Mutations of a minibinder against an Asp23/Gls24 family protein

The target was an Asp23/Gls24 family envelope stress response protein from the Terrabacteria group, or possibly one domain of it. The site lay near its C-terminus, where a helical face and an exposed strand run side by side.

Target sequence: MSETDQTAERDQTGEPTEPAPQTNESWSPDAVDAVESAVLGVPGVAELYRAKPTLQSAVAAVQRISARGEPPRVVVDGDVLRVVIATDGFAPAPQVARAVHDAALAAAEAAGHALSRVDVRVARVG

Starting binder, 64 residues: SEEFVFTFRLDKNPKKGSAIVIFHTADGKKEVFIPNVEEMTSQELLDLAKQYGADKLEIKWKAD

The target's helical face ran from A93 to E109 and its strand from R117 to V122; every residue numbered above 64 here belongs to the target. The binder's first strand paired with the target's through the backbones of F6, F8 and L10, with F8 and L10 also reaching the helix. All structures and changes in binding were computed, and none was measured in the lab. Each mutant was built on and compared with the reference, the best design up to that point.

1. K12R was predicted to boost binding greatly and became the reference. In the loop after the binder's first strand, lysine had lain against the target's L105, with a salt bridge to E109 and a backbone hydrogen bond to S116. Arginine kept these, added contact with S116 and hydrogen-bonded to the backbone of L115. Its broad guanidinium group probably served the acid and the backbone together.

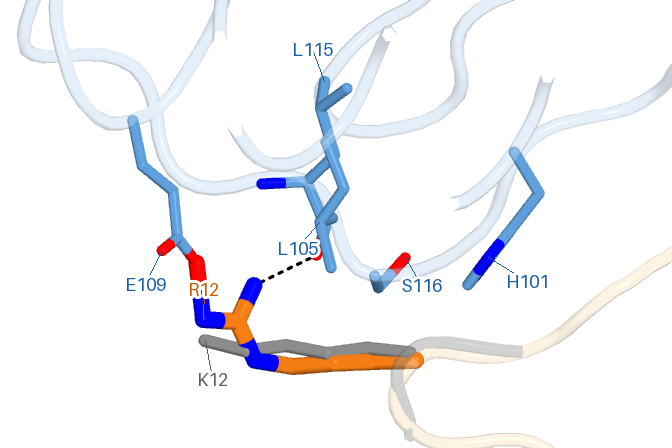
K12R near the target's L105, E109, L115 and S116, with the old side chain gray, the new one orange and target residues blue. Here and below, any dashes link polar atoms that lie close in one sampled model; only those that persist from model to model count as bonds in the text.

2. For E38Y the predicted effect was negative, and the reference stood. The glutamate, in a binder loop, had formed a salt bridge with the target's R98 and a backbone hydrogen bond to Q95. Tyrosine rested against P94, Q95 and R98 but made neither bond, suggesting that ring contact was a poor exchange for those polar interactions.

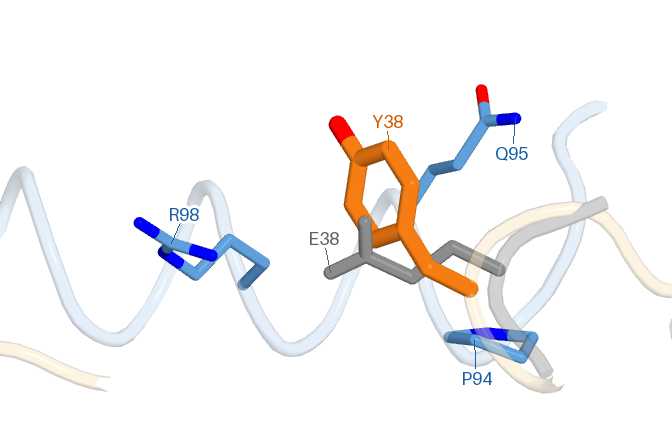
E38Y with the target's P94, Q95 and R98.

3. E2Y with E38Q was predicted to be severely damaging and was dropped. Near the binder's N-terminus, Y2 settled against the target's V125, which the glutamate had only grazed. Q38 hydrogen-bonded to R98 but lacked the salt bridge and the bond to Q95. Losing the charge was a plausible cause, as with tyrosine, though the two mutations could not be separated.

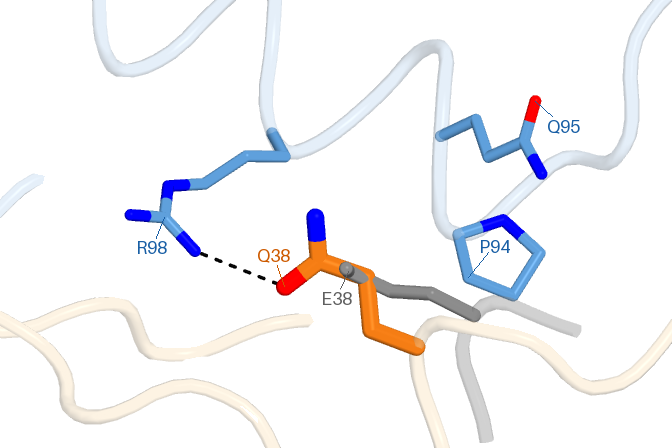
E38Q with the target's P94, Q95 and R98.

4. F6Y was predicted to diminish binding sharply and was not kept. On the binder's first strand, phenylalanine had touched the target's V122 and V125. Tyrosine held the backbone pairing and contact with V122 but lost V125, while the binder's R12 gained contact with E109. A hydroxyl may have been unwelcome on this nonpolar patch, although the contacts changed little for so large an effect.

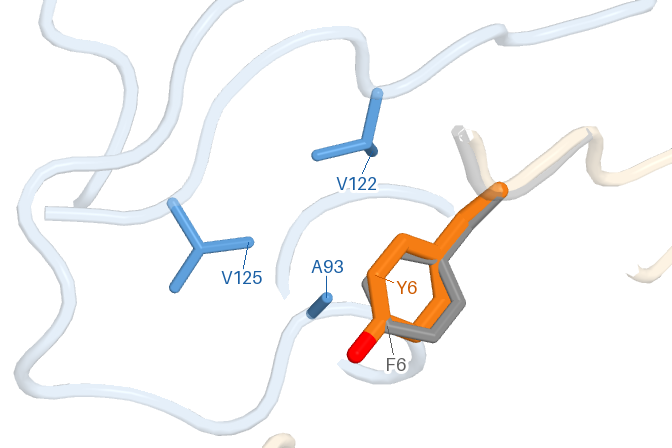
F6Y beside the target's A93, V122 and V125.

5. E38D together with W61F was predicted to be advantageous, and both entered the reference. The shorter D38 preserved the salt bridge to the target's R98 while giving up the bond to Q95. In the binder's C-terminal loop, F61 lay against R98, where tryptophan had only brushed P94 and R98. Elsewhere, the binder's F8 lost contact with V120, and P14 lost its backbone bond to R98. An acid and a ring both suit arginine, but neither mutation could be credited alone.

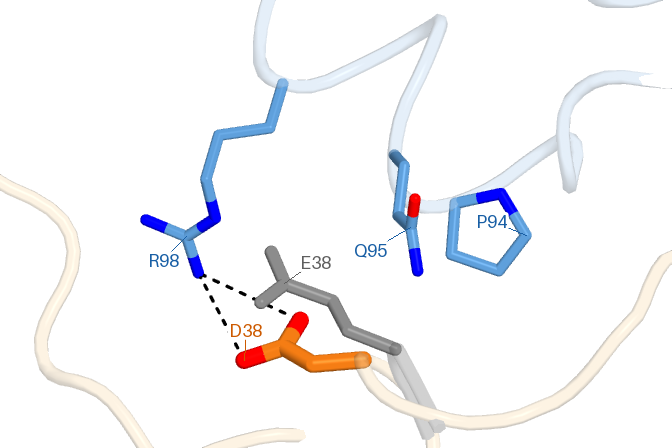
E38D with the target's P94, Q95 and R98.

6. The predicted effect of D11P was positive, so it was carried forward. At the end of the binder's first strand, proline made the same backbone hydrogen bond to the target's H101 as aspartate had. The binder's L10 gained contact with A97 and D38 with R98, while R9 lost a salt bridge to D119. Proline may have stiffened the strand's exit in a useful shape; its own contacts did not explain the gain.

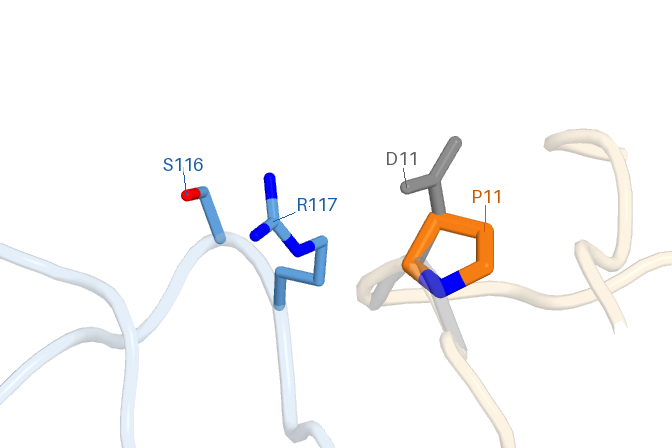
D11P near the target's S116 and R117.

7. F4Y was predicted to be tolerated, without enough benefit to replace the reference. Just ahead of the binder's first strand, phenylalanine had skimmed the target's V122 and A123. Tyrosine touched V125 and paired its backbone with A123, yet these additions at the edge of the site made no appreciable difference.

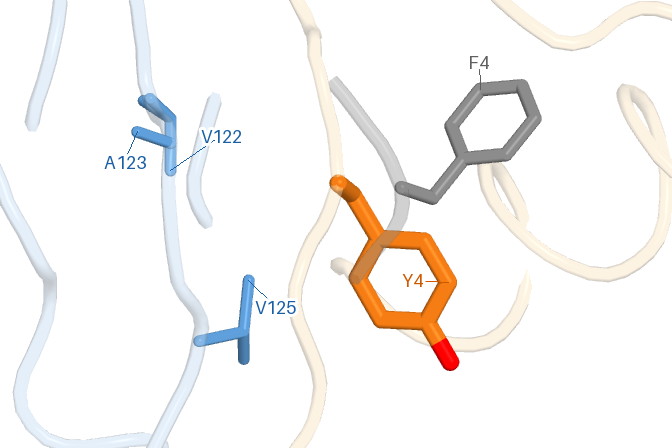
F4Y beside the target's V122, A123 and V125.

8. S1D was predicted to diminish binding and was set aside. The binder's N-terminal serine had rested against the target's R124, whereas aspartate found no lasting contact. An acid near an arginine might have been expected to pair with it, but a mobile chain end may have been too loosely held for that.

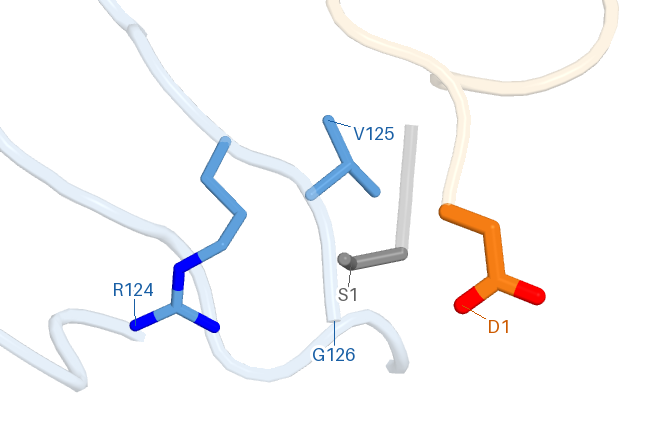
S1D near the target's R124, V125 and G126.

9. L10A was predicted to be severely damaging, leaving the reference in place. Leucine had reached from the binder's strand to the target's A97, R98 and H101 while its backbone paired with V118. The mutant could not be placed on the target with confidence, so no new contacts could be read. Most likely a methyl group was too short to span the gap between strand and helix.

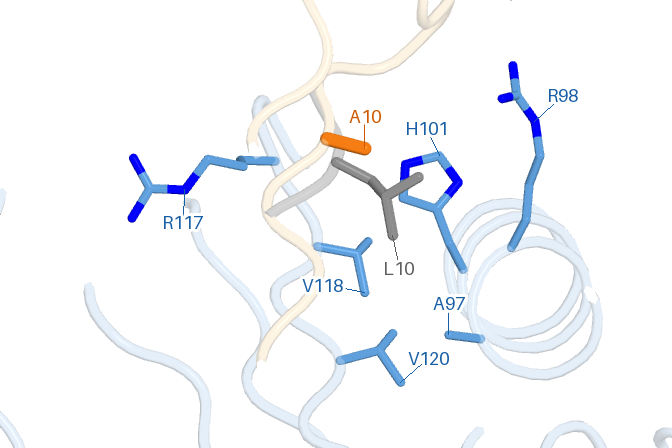
L10A with the target's A97, R98, H101 and V118.

10. For R12M the predicted effect was negative, and arginine stayed. Methionine retained the backbone pairing with the target's S116 but lost the salt bridge to E109 and the hydrogen bond to L115. Length without a charged, hydrogen-bonding tip was apparently not enough.

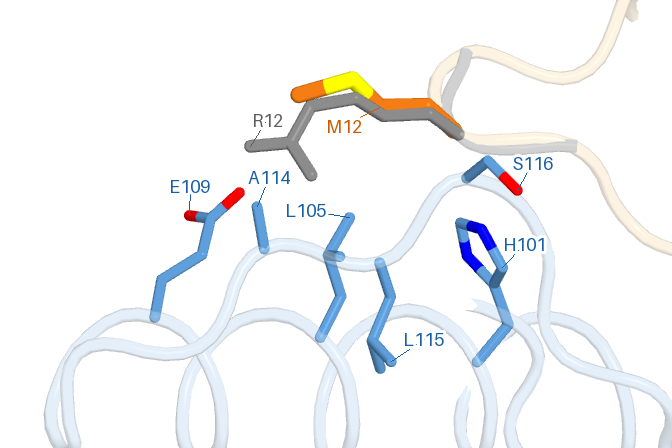
R12M with the target's E109, L115 and S116.

11. L10E was predicted to leave binding about the same and was not adopted. Glutamate lost contact with the target's A97 but still lay against R98 and H101 and paired with V118, adding a salt bridge to R98 and a backbone bond to H101. Meanwhile the binder's K15 lost its backbone bond to R98, and D38 and F61 no longer pressed against that arginine. Gains and losses may have cancelled. Taken with alanine, this suggested that position 10 needed reach more than a purely hydrophobic side chain.

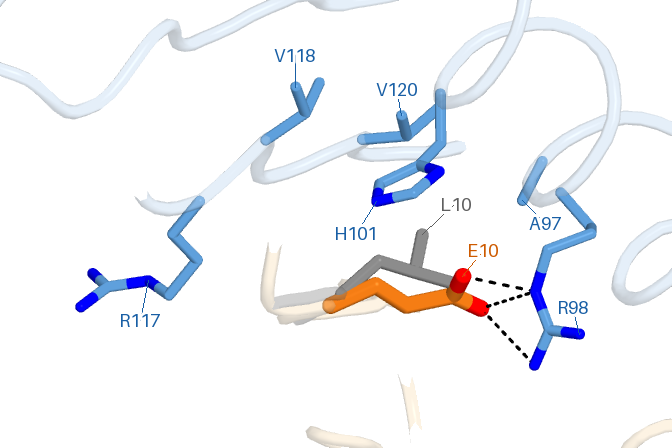
L10E with the target's A97, R98, H101 and V118.

12. T7I with S42N was predicted to be neutral, and neither was retained. On the binder's strand, I7 leaned on the target's R121, which threonine had scarcely reached. In the binder's helix, N42 kept serine's hydrogen bond to the A93 backbone and its contact with V125, adding a bond to the A91 backbone and contact with P92. The binder's R12 also gained a backbone bond to H101. The richer contacts brought no net gain, and the separate effects remained unknown.

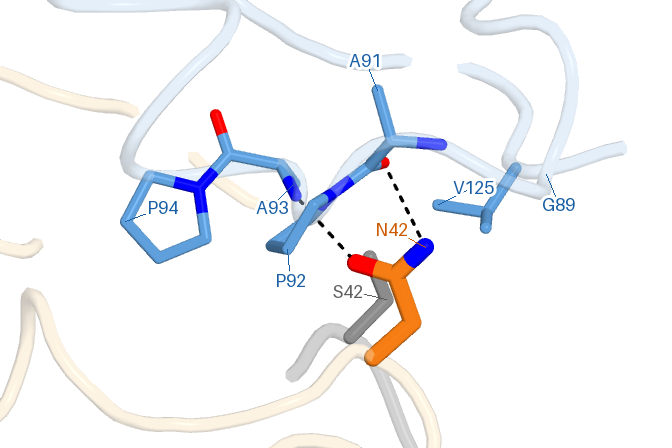
S42N among the target's A91, P92, A93 and V125.

13. R9Y was predicted to be tolerated, and the reference was unchanged. The binder's arginine had sat close to the like charge of the target's R117; tyrosine removed that charge and lay against D119. Any repulsion was probably minor, since this side chain pointed to the opposite face of the strand from F8 and L10.

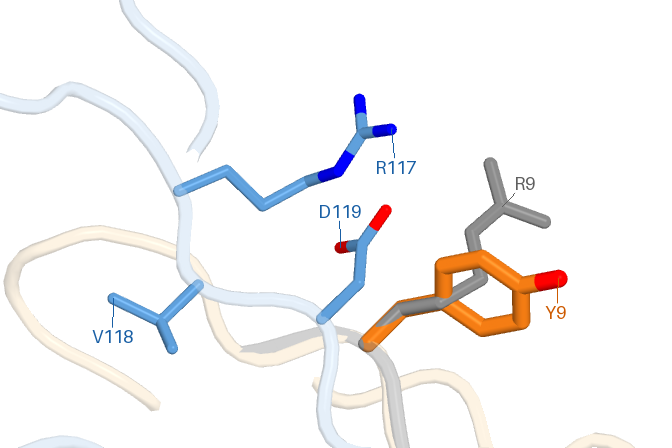
R9Y opposite the target's R117, V118 and D119.

14. R12N combined with K16I had no appreciable predicted effect and was not taken forward. N12 lost the salt bridge to the target's E109 but kept the bonds to L115 and S116 and made contact with L105 and S116. Further along the binder's loop, I16 lay against R98, which lysine had hardly touched. The binder's P14 regained its backbone bond to R98, while D38 fitted less closely against that residue.

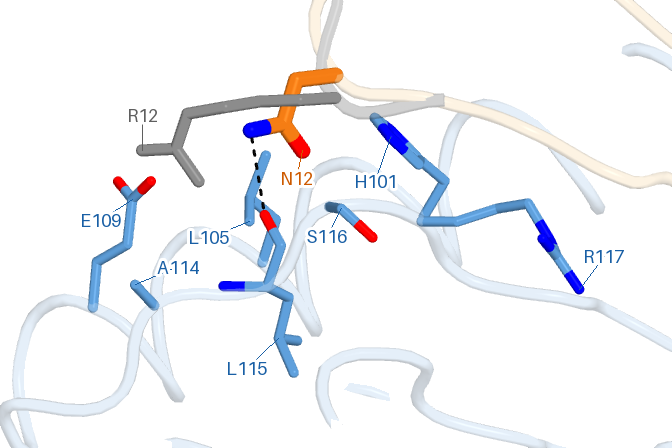
R12N with the target's L105, E109, L115 and S116.

15. R12N alone was predicted to be damaging and was discarded. Asparagine again touched the target's L105 and bonded to L115 and S116, without the salt bridge to E109. P14 again bonded to R98, but both D38 and F61 lost close contact there. As with methionine, the missing positive charge was a likely cause. Comparison with the preceding mutant implied that K16I had offset the loss, perhaps through its contact with R98, though it was never tried alongside R12.

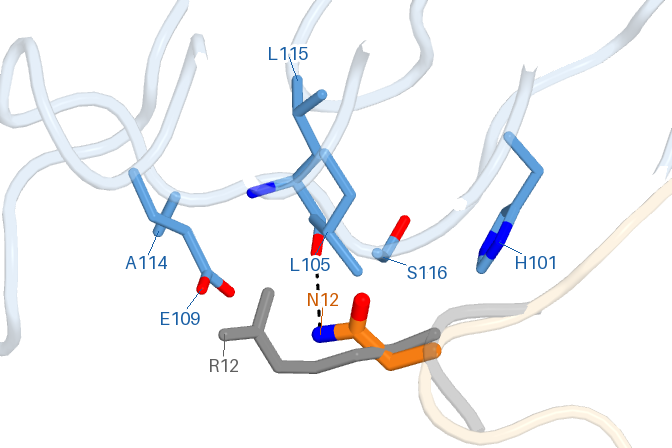
R12N with the target's H101, L105, E109, L115 and S116.

16. F6W was predicted to diminish binding, so phenylalanine remained. Tryptophan kept the contacts that F6 made in this reference, with the target's A93 and V122, and added V125; the binder's R9 regained its salt bridge to D119. These contacts did not account for the loss. Together with tyrosine, the result suggested a patch that disfavored larger rings bearing a polar group.

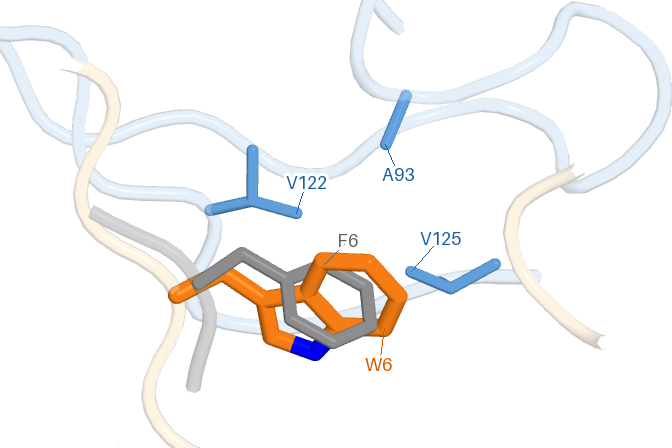
F6W beside the target's A93, V122 and V125.

The best design overall was mutant 6, carrying D11P, K12R, E38D and W61F. It was predicted to bind far better than the starting design, with a confidently modelled interface.

Final binder: SEEFVFTFRLPRNPKKGSAIVIFHTADGKKEVFIPNVDEMTSQELLDLAKQYGADKLEIKFKAD

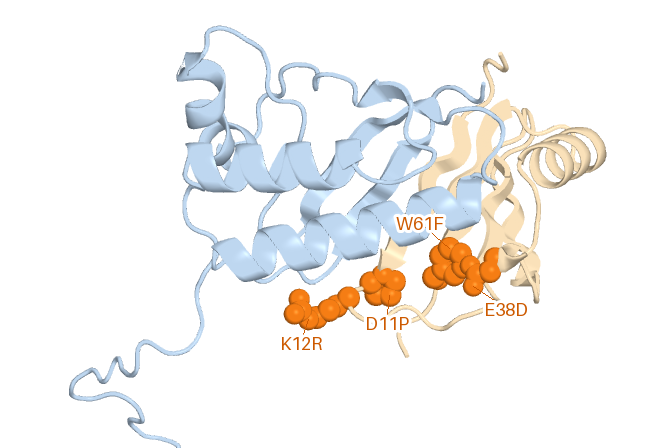
The final complex, with the target pale blue, the binder pale orange and the side chains that differ from the start as orange spheres.

For this target, the predictions favored a binder strand paired with the target's V118, V120 and V122, with side chains reaching across to the helix. Binder position 6 did best with phenylalanine, and position 10 needed a side chain long enough to meet R98 and H101, either leucine or glutamate. F8 covered A93, P94 and A97 but was never varied. Proline was preferred to aspartate at 11, and arginine was best at 12, where it engaged both E109 and the L115 backbone. Around the target's R98, the favored combination was an acid at 38 and phenylalanine at 61. The substitutions tried at 4, 7, 9 and 42 offered no net predicted gain. The predictions argued against tyrosine or tryptophan at 6, alanine at 10, aspartate at 1, and removing the charge at 12 or 38 without compensation.